The target is a bacterial Gfo/Idh/MocA family oxidoreductase.

Target sequence: MIRLGIIGCGRISDLHAQAYLDHPGATITAVADTDPGNLATRGAAWGVPESARHQDYRDLLARSDVDAVEVLVPHHLHAPITLDAMNAGKHVSLQKPMALSMDDATTMVKAGHDLGVTFKVFENFVFYPPVVRARELIENGEIGELLSIRVKSNPGWSPTAWDVPAAASAWRIDEAKCGGGPLVFDDGHHKFAIAWYFLGLADRVHAFIGSTMDGLLDAPSMVSWTHPDGQVGSLEVVYSPDLQLHTEQYAQDDRVEITGTRGVIWITRGHGRMLDVPPVILYRDGETRGFSDMPTGWETSFLNSGRHFVDALLGGTAPSLTGEEGRDVLSFALAAQESSRTGGPVSLASGDRRPVGPLPGREPGQPRETGLG

Starting binder: GLNFRLSFKTINAIANKIVMYILERGGDYTDDELREFIRQAIRRYAAVTDDQVERLADKFARFGQPFAERQARR

Co-folded model of the target and the binder:
């Protein structure tokens, strides 16, 4: 039985908690939030007694009846709260991004290892069923050797988007510690994680990050990159308030295109159905096949990721994303910010990190010869 | 500029409400009524101070007014 504490009881916490409430090997024993209203609401909803609702997360970390924590706080608090949790001997699942700097990310990875606790970065989109299905097709050899990935994001407006009135706190901007803007860094973490999930870490990134809405949104934006074996990728983000979308959650929609030597796969789902076609489409050998036999709800990715954390703790295995994997995705996202700021390409150190074992649905990669020109 | 930040999801929700207000009214509102709606939308989705509301409203109005003008030219 894994006894979970939830630190941060805002809107997103309902999605994270559901995985633990539904898991027979898990229970939520304590909650923390600075807002008494959030504590009362989520404490009651999840059956957490008043004596286990804390305004100071340190009181939650001092409890002997908490084994692991889910950390759902503003980005600038990720590193200090995660380090405090690790020092208290708690396993950690931390909402993306793991940190706002590579120094903090490295410190957190090292602390997890030194203190002998499990550390997961919560990135739901690598558990999103259309993404997982596309990876299965690739690993079955359906498109041959991978050549490229293209990610496109279209935020807009939607009459069907969620109307979820929950106040989000503003947090102070320190430009040296900001990370990046809402589309290419905050939301863009998902896009870099998807690229990483299919092709691994880029080795060189070049970006133009734009600005609209008087600096509120970082669009239009274009990020391009290369991989060590010569594959290429891109992320394009374009916002328009005139673009009407039909979405299930947020007023945005995404597409992913993955090209191999023998075919192409499209993932056509994220938050909506701008393309009224199957969620996963495979083209090869002159023929198109659609795949519609999977859930497409965004919330399913949260359930899958949270269940994965509990299963990994029960089984004594390292859950995805590990601290190292989360650091790789963060380095990718920060490289885009650096490239745009300086006006030139940014090289990423490979770090010699290799996956401990094959990722779910992916065969172990074979090293390529180093004869690239 | 701003010395604070909102998440994309918060910004997108606020912008979405402003767009819907403009479309529903078809130009039947004053500048003051639009500005007050923008303040209300900000407060619905963000826990911010009164000063922060006005700074955000300045930014959202700069997107909202050109959008409204494009709809009126339709």
């Amino acid at each position: 039985m894994i006894r979970l504490g939830i630190i941060g009881c805002g809107r997103i916490s309902d999605l994270h908690a559901q995985a633990y409430l539904d898991h027979p090997g898990a229970t939520i024993t304590a909650v923390a939030d600075t807002d008494p209203g959030n504590l009362a609401t989520r404490g009651a909803a999840w059956g957490v007694p008043e004596s286990a609702r804390h305004q100071d997360y340190r009181d939650l970390l001092a409890r002997s009846d908490v084994d692991a924590v889910e950390v759902l706080v503003p980005h600038h608090l990720h590193a200090p709260i995660t380090l405090d949790a690790m020092n208290a001997g708690k396993h950690v699942s931390l909402q993306k991004p793991m940190a706002l700097s590579m120094d903090d990310a490295t410190t957190m990875v090292k602390a997890g290892h030194d203190l002998g606790v499990t550390f997961k970065v919560f990135e739901n989109f690598v558990f999103y069923p259309p993404v997982v299905r596309a990876r299965e097709l690739i690993e079955n050899g359906e498109i041959g050797e991978l050549l490229s990935i293209r990610v496109k994001s279209n935020p807009g407006w939607s009459p069907t988007a969620w109307d979820v009135p929950a106040a989000a706190s503003a947090w102070r901007i320190d430009e040296a510690k900001c990370g990046g803007g809402p589309l290419v860094f905050d939301d863009g973490h998902h896009k870099f994680a998807i690229a990483w999930y299919f092709l691994g870490l880029a080795d060189r990134v070049h970006a133009f990050i734009g600005s609209t809405m008087d600096g509120l949104l970082d669009a239009p934006s274009m990020v391009s990159w290369t991989h060590p074996d010569g594959q290429v990728g891109s992320l394009e983000v374009v916002y328009s308030p005139d673009l009407q979308l039909h979405t299930e959650q947020y007023a945005q929609d995404d597409r992913v295109e993955i090209t191999g030597t023998r075919g192409v796969i499209w993932i056509t789902r994220g938050h909506g159905r701008m393309l009224d076609v199957p969620p996963v489409i495979l083209y090869r050998d002159g023929e198109t096949r659609g795949f519609s036999d999977m859930p497409t709800g965004w919330e399913t990715s949260f359930l899958n990721s949270g269940r994965h954390f509990v299963d990994a703790l029960l089984g004594g295995t390292a859950p995805s994303l590990t601290g190292e994997e989360g650091r790789d995705v963060l380095s990718f996202a920060l490289a885009a910010q650096e490239s745009s700021r300086t006006g030139g390409p940014v090289s990423l150190a490979s770090g010699d990190r290799r996956p401990v074992g094959p990722l779910p649905g992916r065969e172990p990669g074979q090293p390529r010869e180093t004869g690239l020109g | 500029g701003l010395n604070f930040r909102l998440s994309f999801k918060t910004i997108n929700a606020i912008a979405n409400k402003i767009v819907m207000y403009i479309l529903e009214r078809g130009g039947d509102y004053t500048d003051d009524e639009l500005r007050e709606f923008i303040r209300q939308a900000i407060r619905r989705y963000a826990a911010v101070t009164d000063d922060q509301v006005e700074r955000l409203a300045d930014k959202f109005a700069r997107f909202g007014q050109p959008f409204a003008e494009r709809q009126a030219r339709r």

Nothing here is measured in a lab; every structure and outcome is a computed prediction.

The first variant makes the binder substitutions Ile11Met, Leu56Ile, Lys59Phe and Arg70Val. Ile11 rests on target Pro182, Leu216 and Leu217, Leu56 grazes Leu216, and Lys59 and Arg70 form salt bridges with target Asp214 and Asp242. The predicted outcome for binding is a steep decline. No reliable pose emerges, but losing both charge pairs is a plausible cause.

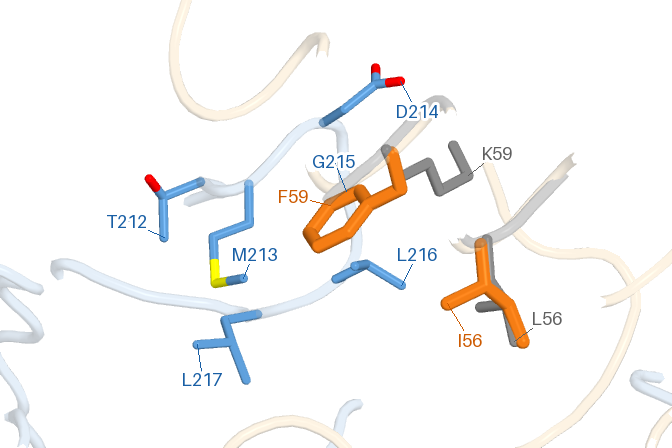
Lys59Phe and Leu56Ile, laid onto the earlier pose near target Asp214 and Leu216, with old side chains gray, new ones orange and target residues blue. In every panel, a dashed line is a polar contact in that particular model; a bond that most other predictions lack is treated as absent in the text.

Next come Leu23Phe, Leu56Asn and Phe63Met. Leu23 lies against target Trp157, Leu56 near Leu216, and Phe63 on Met213 and Pro241. With these substitutions, predicted affinity falls. The new residues keep the same partners, so local contacts explain little, although binder Arg5 loses its backbone hydrogen bond to target Trp171.

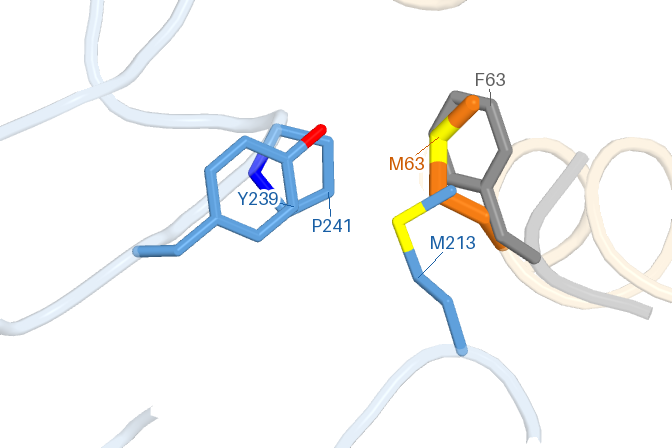
Phe63Met beside target Met213, Tyr239 and Pro241.

Ile11Leu, Val48Thr and Arg70Phe alter the contact with target Pro182, Leu216 and Leu217, a loop residue brushing Ala170, and the Asp242 salt bridge. Relative to the best design so far, still the starting one, modelled binding deteriorates sharply. Leu11 keeps its partners, while Thr48 and Phe70 make no lasting contact. The lost charge pair may contribute.

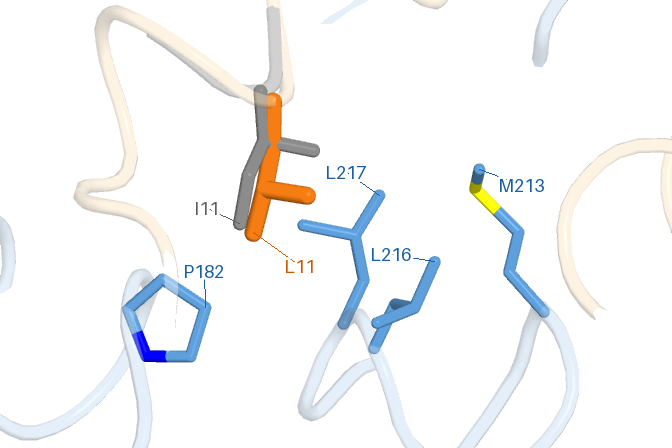
Ile11Leu among target Pro182, Leu216 and Leu217.

Another variant combines Phe8Ile, Lys9Ser, Ala47Glu and Arg70Glu. Phe8 nestles among target Pro155, Pro182, Leu183, Asp187, Leu217 and Gln252. Lys9 touches Tyr250, Ala47 bonds to the Ala168 backbone, and Arg70 pairs with Asp242. The computed result is a decline. The binder shifts, with Ile8 now on target Pro155, Tyr239 and Ala251, Ser9 still on Tyr250, and neither glutamate engaged. Isoleucine probably cannot fill the space the ring occupied.

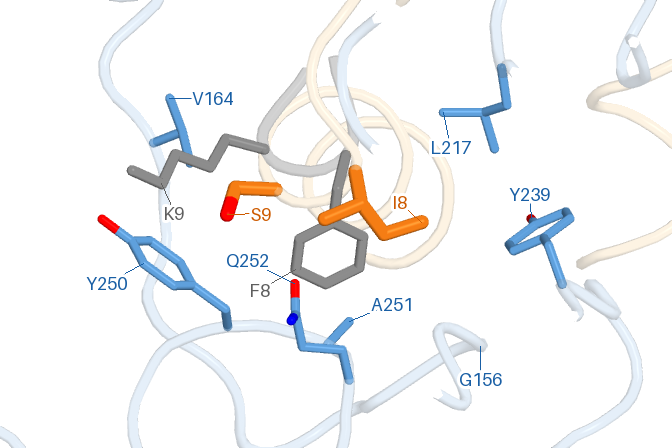
Phe8Ile and Lys9Ser near target Tyr239, Tyr250 and Ala251, with the old binder laid onto the new pose.

Leu6Ile, Val19Ile and Ala47Gly change residues that meet target Ala170, Trp157 and Ala168, respectively. Predicted affinity holds, and the starting design stays. Ile6 keeps its contact, Ile19 also reaches target Pro241, and Gly47 bonds to the Ala170 backbone instead. These modest changes seem to preserve the fit.

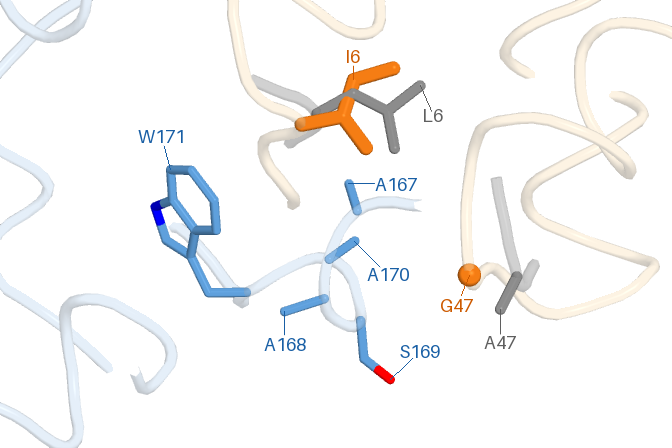
Ala47Gly and Leu6Ile along target Ala167 to Trp171.

Ala46Ile, Phe60Trp, Arg62Lys and Phe63Tyr follow. Ala46 skims target Ala167 and Ala168, and Arg62 pairs with Asp214. Both phenylalanines cover target Met213, with Phe60 also on Leu216 and Phe63 on Pro241. Modelled binding deteriorates greatly. Lys62 keeps the salt bridge, but Ile46 makes no stable contact, Trp60 loses Met213 and Tyr63 loses Pro241. Backbone bonds to target Trp171 and Ile173 also disappear. The larger rings may fit this hydrophobic patch poorly.

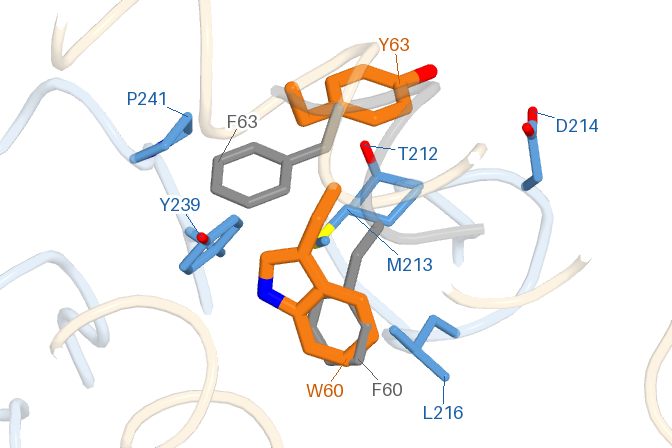
Phe63Tyr and Phe60Trp by target Met213, Leu216 and Pro241.

The next variant carries Leu2Glu, Ser7Asp, Lys9Glu and Phe60Gln. Leu2 lightly touches target Ile173 and Leu216, and Ser7 grazes Pro182 and Asp186. Lys9 rests on Tyr250, and Phe60 on Met213 and Leu216. The prediction is a large decline, with no dependable pose. Polar glutamine may suit the hydrophobic patch badly, and Asp7 could repel target Asp186.

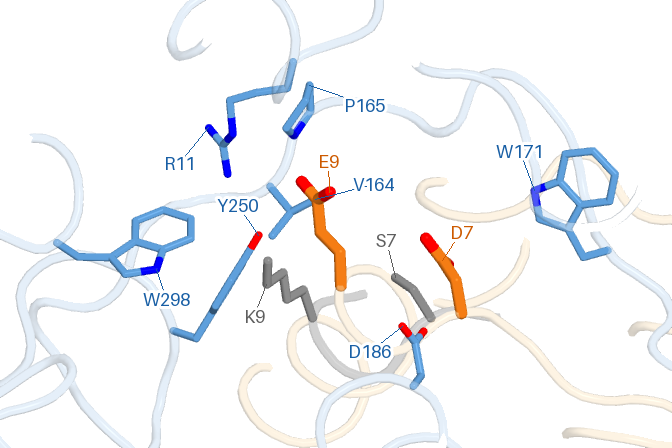
Lys9Glu and Ser7Asp near target Trp171, Asp186 and Tyr250.

Arg5Ile, Asn12Glu, Val48Tyr and Phe60Leu go in together. Arg5, in the binder's short strand, bonds to target Trp171 and leans on Ile173, while Asn12 hydrogen-bonds to the backbones of Gly156 and Ala251. Val48 brushes Ala170, and Phe60 covers Met213 and Leu216. Predicted affinity falls steeply. Ile5 sits on target Ile173 and Cys178, Glu12 makes only glancing contact, Tyr48 has no lasting partner, and Leu60 loses Met213. Glutamate lacks asparagine's hydrogen-bond donor, which may be part of the cost.

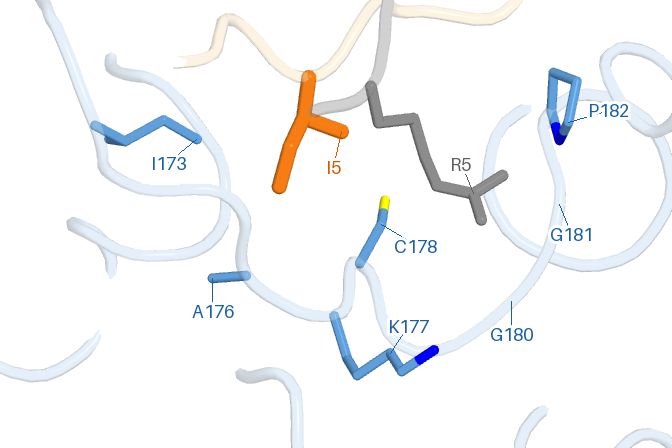
Arg5Ile beside target Ile173, Cys178 and Gly180.

Arg44Ala, Val48Met and Arg70Met replace the salt-bridge partners of target Asp163 and Asp242, along with the valine near Ala170. Against the starting design, computed binding deteriorates. Ala44 gains a backbone bond to target Ala166, Met48 still grazes Ala170, and Met70 lies against Asp242. These neutral contacts apparently do not make up for the charge pairs.

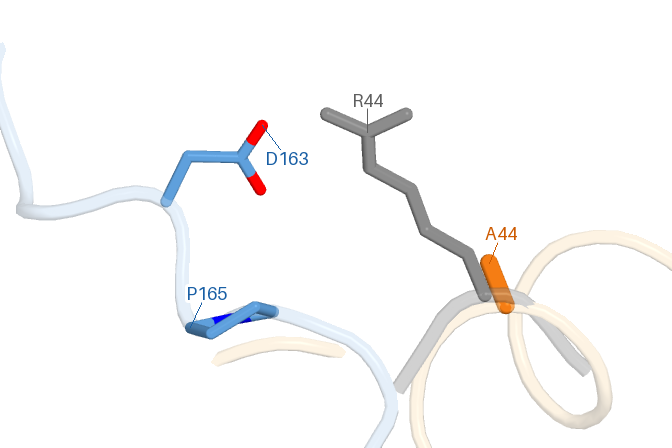
Arg44Ala near target Asp163 and Pro165.

In Phe4His, Arg5Thr, Ala47Ile and Arg70Thr, the old residues contact target Ala170, Trp171 and Ile173, Ala168, and Asp242, respectively. The predicted outcome is a decline. His4, Thr5 and Ile47 make only faint contacts, and binder Arg74 takes over the salt bridge from Thr70. Since binder Asn3 also loses its bond to target Ile173, a loosened strand is a likely contributor.

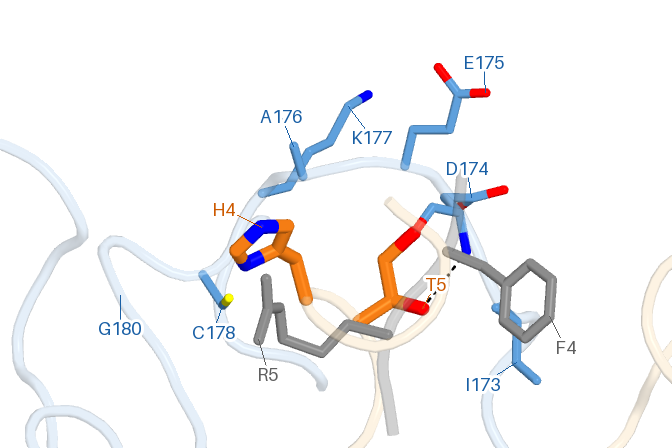
Arg5Thr and Phe4His near target Ile173, Cys178 and Gly180.

Asn3Asp, Tyr45Asp and Ala47Val come next. Asn3 and Ala47 make backbone bonds to target Ile173 and Ala168, while Tyr45 hydrogen-bonds to Asp163 and touches Val164. Expected affinity holds, and the variant is not kept. Both backbone bonds survive, Asp3 pairs with target Arg172, and Val47 adds contact with Ala167. These gains may offset placing Asp45 near the like charge of target Asp163.

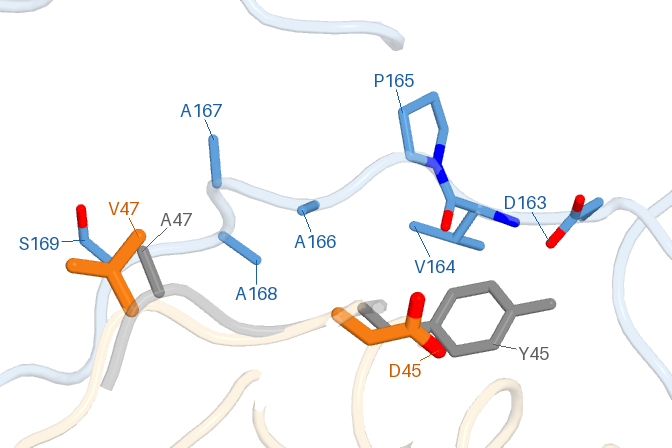
Tyr45Asp and Ala47Val along target Asp163 to Ser169.

Asn3Asp is now combined with Lys9Glu, Ala15Thr and Gly64Ala. Asn3 bonds to target Ile173, Lys9 rests on Tyr250, Ala15 just reaches Met213 and Tyr239, and Gly64 has no regular target partner. Predicted binding improves, making this the best design so far. Asp3 keeps its backbone bond, and Thr15 settles against Met213 and Tyr239, plausibly filling a gap. Ala64 remains out of contact but may steady its helix. Glu9 keeps Tyr250 while approaching target Asp186, a possible repulsion that is evidently tolerated here.

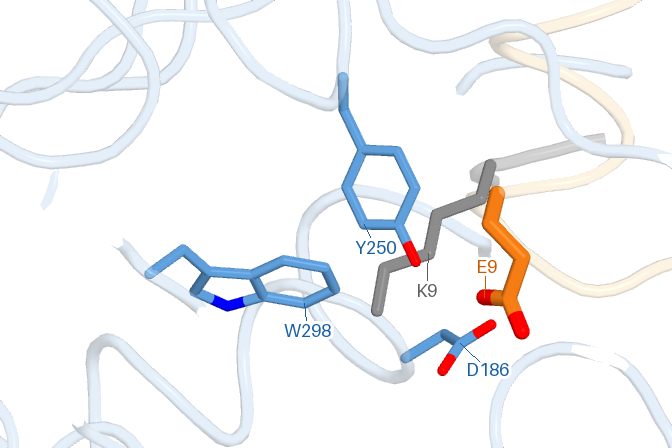
Lys9Glu near target Asp186, Tyr250 and Trp298.

Onto that design go Phe4Met, Leu6Glu, Arg44Glu and Ala46Gln. Phe4 and Leu6 both rest on target Ala170, Arg44 pairs with Asp163, and Ala46 skims Ala167 and Ala168. The modelled outcome is a severe decline. The binder moves, the new residues make slight contact at most, and the backbone bonds to target Trp171 and Ile173 are lost. Putting a charge on a hydrophobic contact and reversing a salt-bridge charge are both plausible causes.

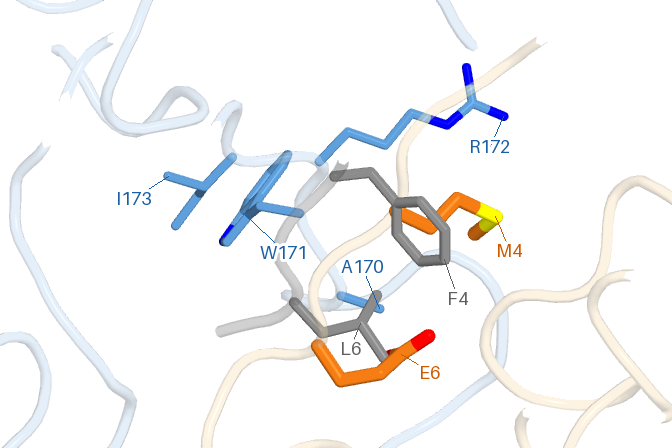
Phe4Met and Leu6Glu beside target Ala170 to Ile173.

Val19Ile, Ala47Asp and Pro66Gly are applied to the best design so far. Val19 touches target Trp157, Ala47 bonds to Ala168, and Pro66 makes no consistent target contact. Predicted affinity rises, and all three are carried forward. Ile19 spans target Trp157 and Pro241, while Asp47 and binder Ser7 form backbone hydrogen bonds with target Ser169. Gly66 stays out of contact. Val19Ile also appeared in a neutral variant, so the gain may depend on the loop bonds or on the combination.

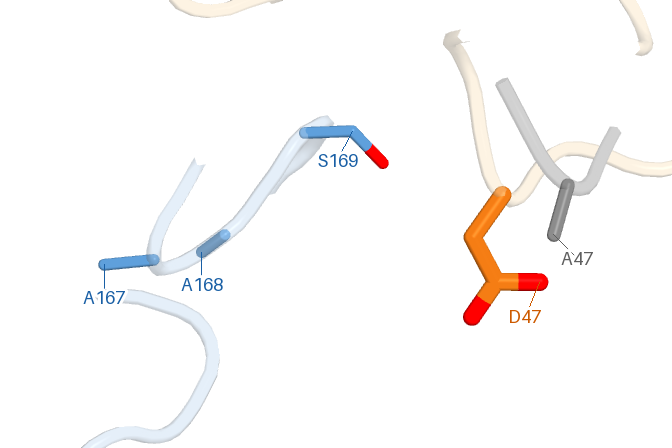
Ala47Asp beside target Ala167, Ala168 and Ser169.

Leu6Trp, Phe60Tyr, Phe63Leu and Arg74Lys are then introduced. Leu6 rests on target Ala170, Phe60 on Met213 and Leu216, and Phe63 on Met213 and Pro241, while Arg74 pairs with Asp242. Compared with the best design so far, computed binding deteriorates sharply. Trp6 moves onto target Trp171 and Tyr60 keeps its partners, but Leu63 loses Pro241 and Lys74 loses the salt bridge. The strand's backbone bonds break too, perhaps because tryptophan is too bulky there.

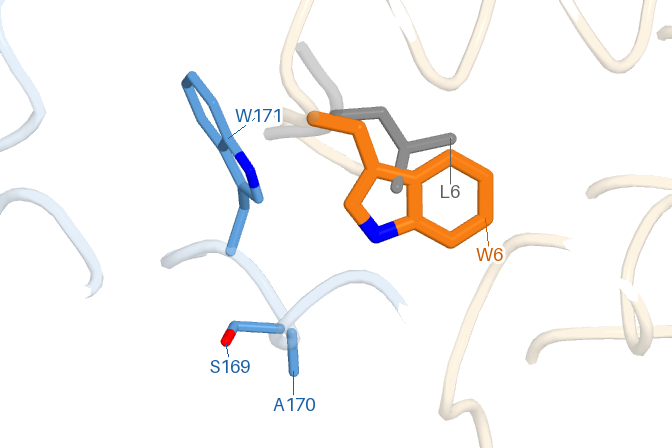
Leu6Trp by target Ser169, Ala170 and Trp171.

The best design overall carries Asn3Asp, Lys9Glu, Ala15Thr, Val19Ile, Ala47Asp, Gly64Ala and Pro66Gly. It has a confidently modelled interface and is predicted to bind far better than the start.

Final binder: GLDFRLSFETINAITNKIIMYILERGGDYTDDELREFIRQAIRRYADVTDDQVERLADKFARFAQGFAERQARR

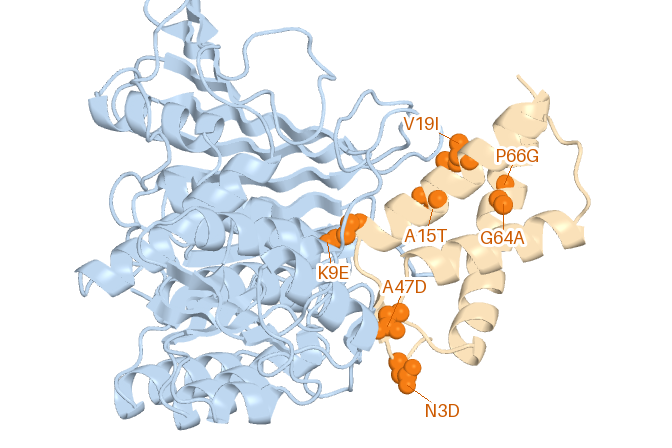
The final complex, with the target pale blue, the binder pale orange and side chains that differ from the start as orange spheres.

No substitution is tested alone, so the lessons are inferences. The predictions favor a short binder strand in which residues 3 and 5 make backbone bonds to target Ile173 and Trp171, with a medium-sized hydrophobic residue at 6 on Ala170. In the first helix they favor Phe8 in the pocket around target Pro182 and Leu183, Ile11 on Leu216 and Leu217, and Asn12 bonding to the target backbone. Thr15 fits against target Met213, while hydrophobic residues at 19, 20 and 23 cover Trp157.

They also favor binder Phe60 and Phe63 over target Met213, Leu216 and Pro241, and positive side chains facing the target's aspartates: Arg44 at Asp163, Lys59 and Arg62 at Asp214, and Arg70 and Arg74 at Asp242. Binder positions 9 and 47 allow some variety, including acidic residues. The changes to avoid are those that recur in variants predicted to bind worse: replacing Phe60 or Phe63, removing Arg44 or Arg70, and pulling the strand off the target's backbone.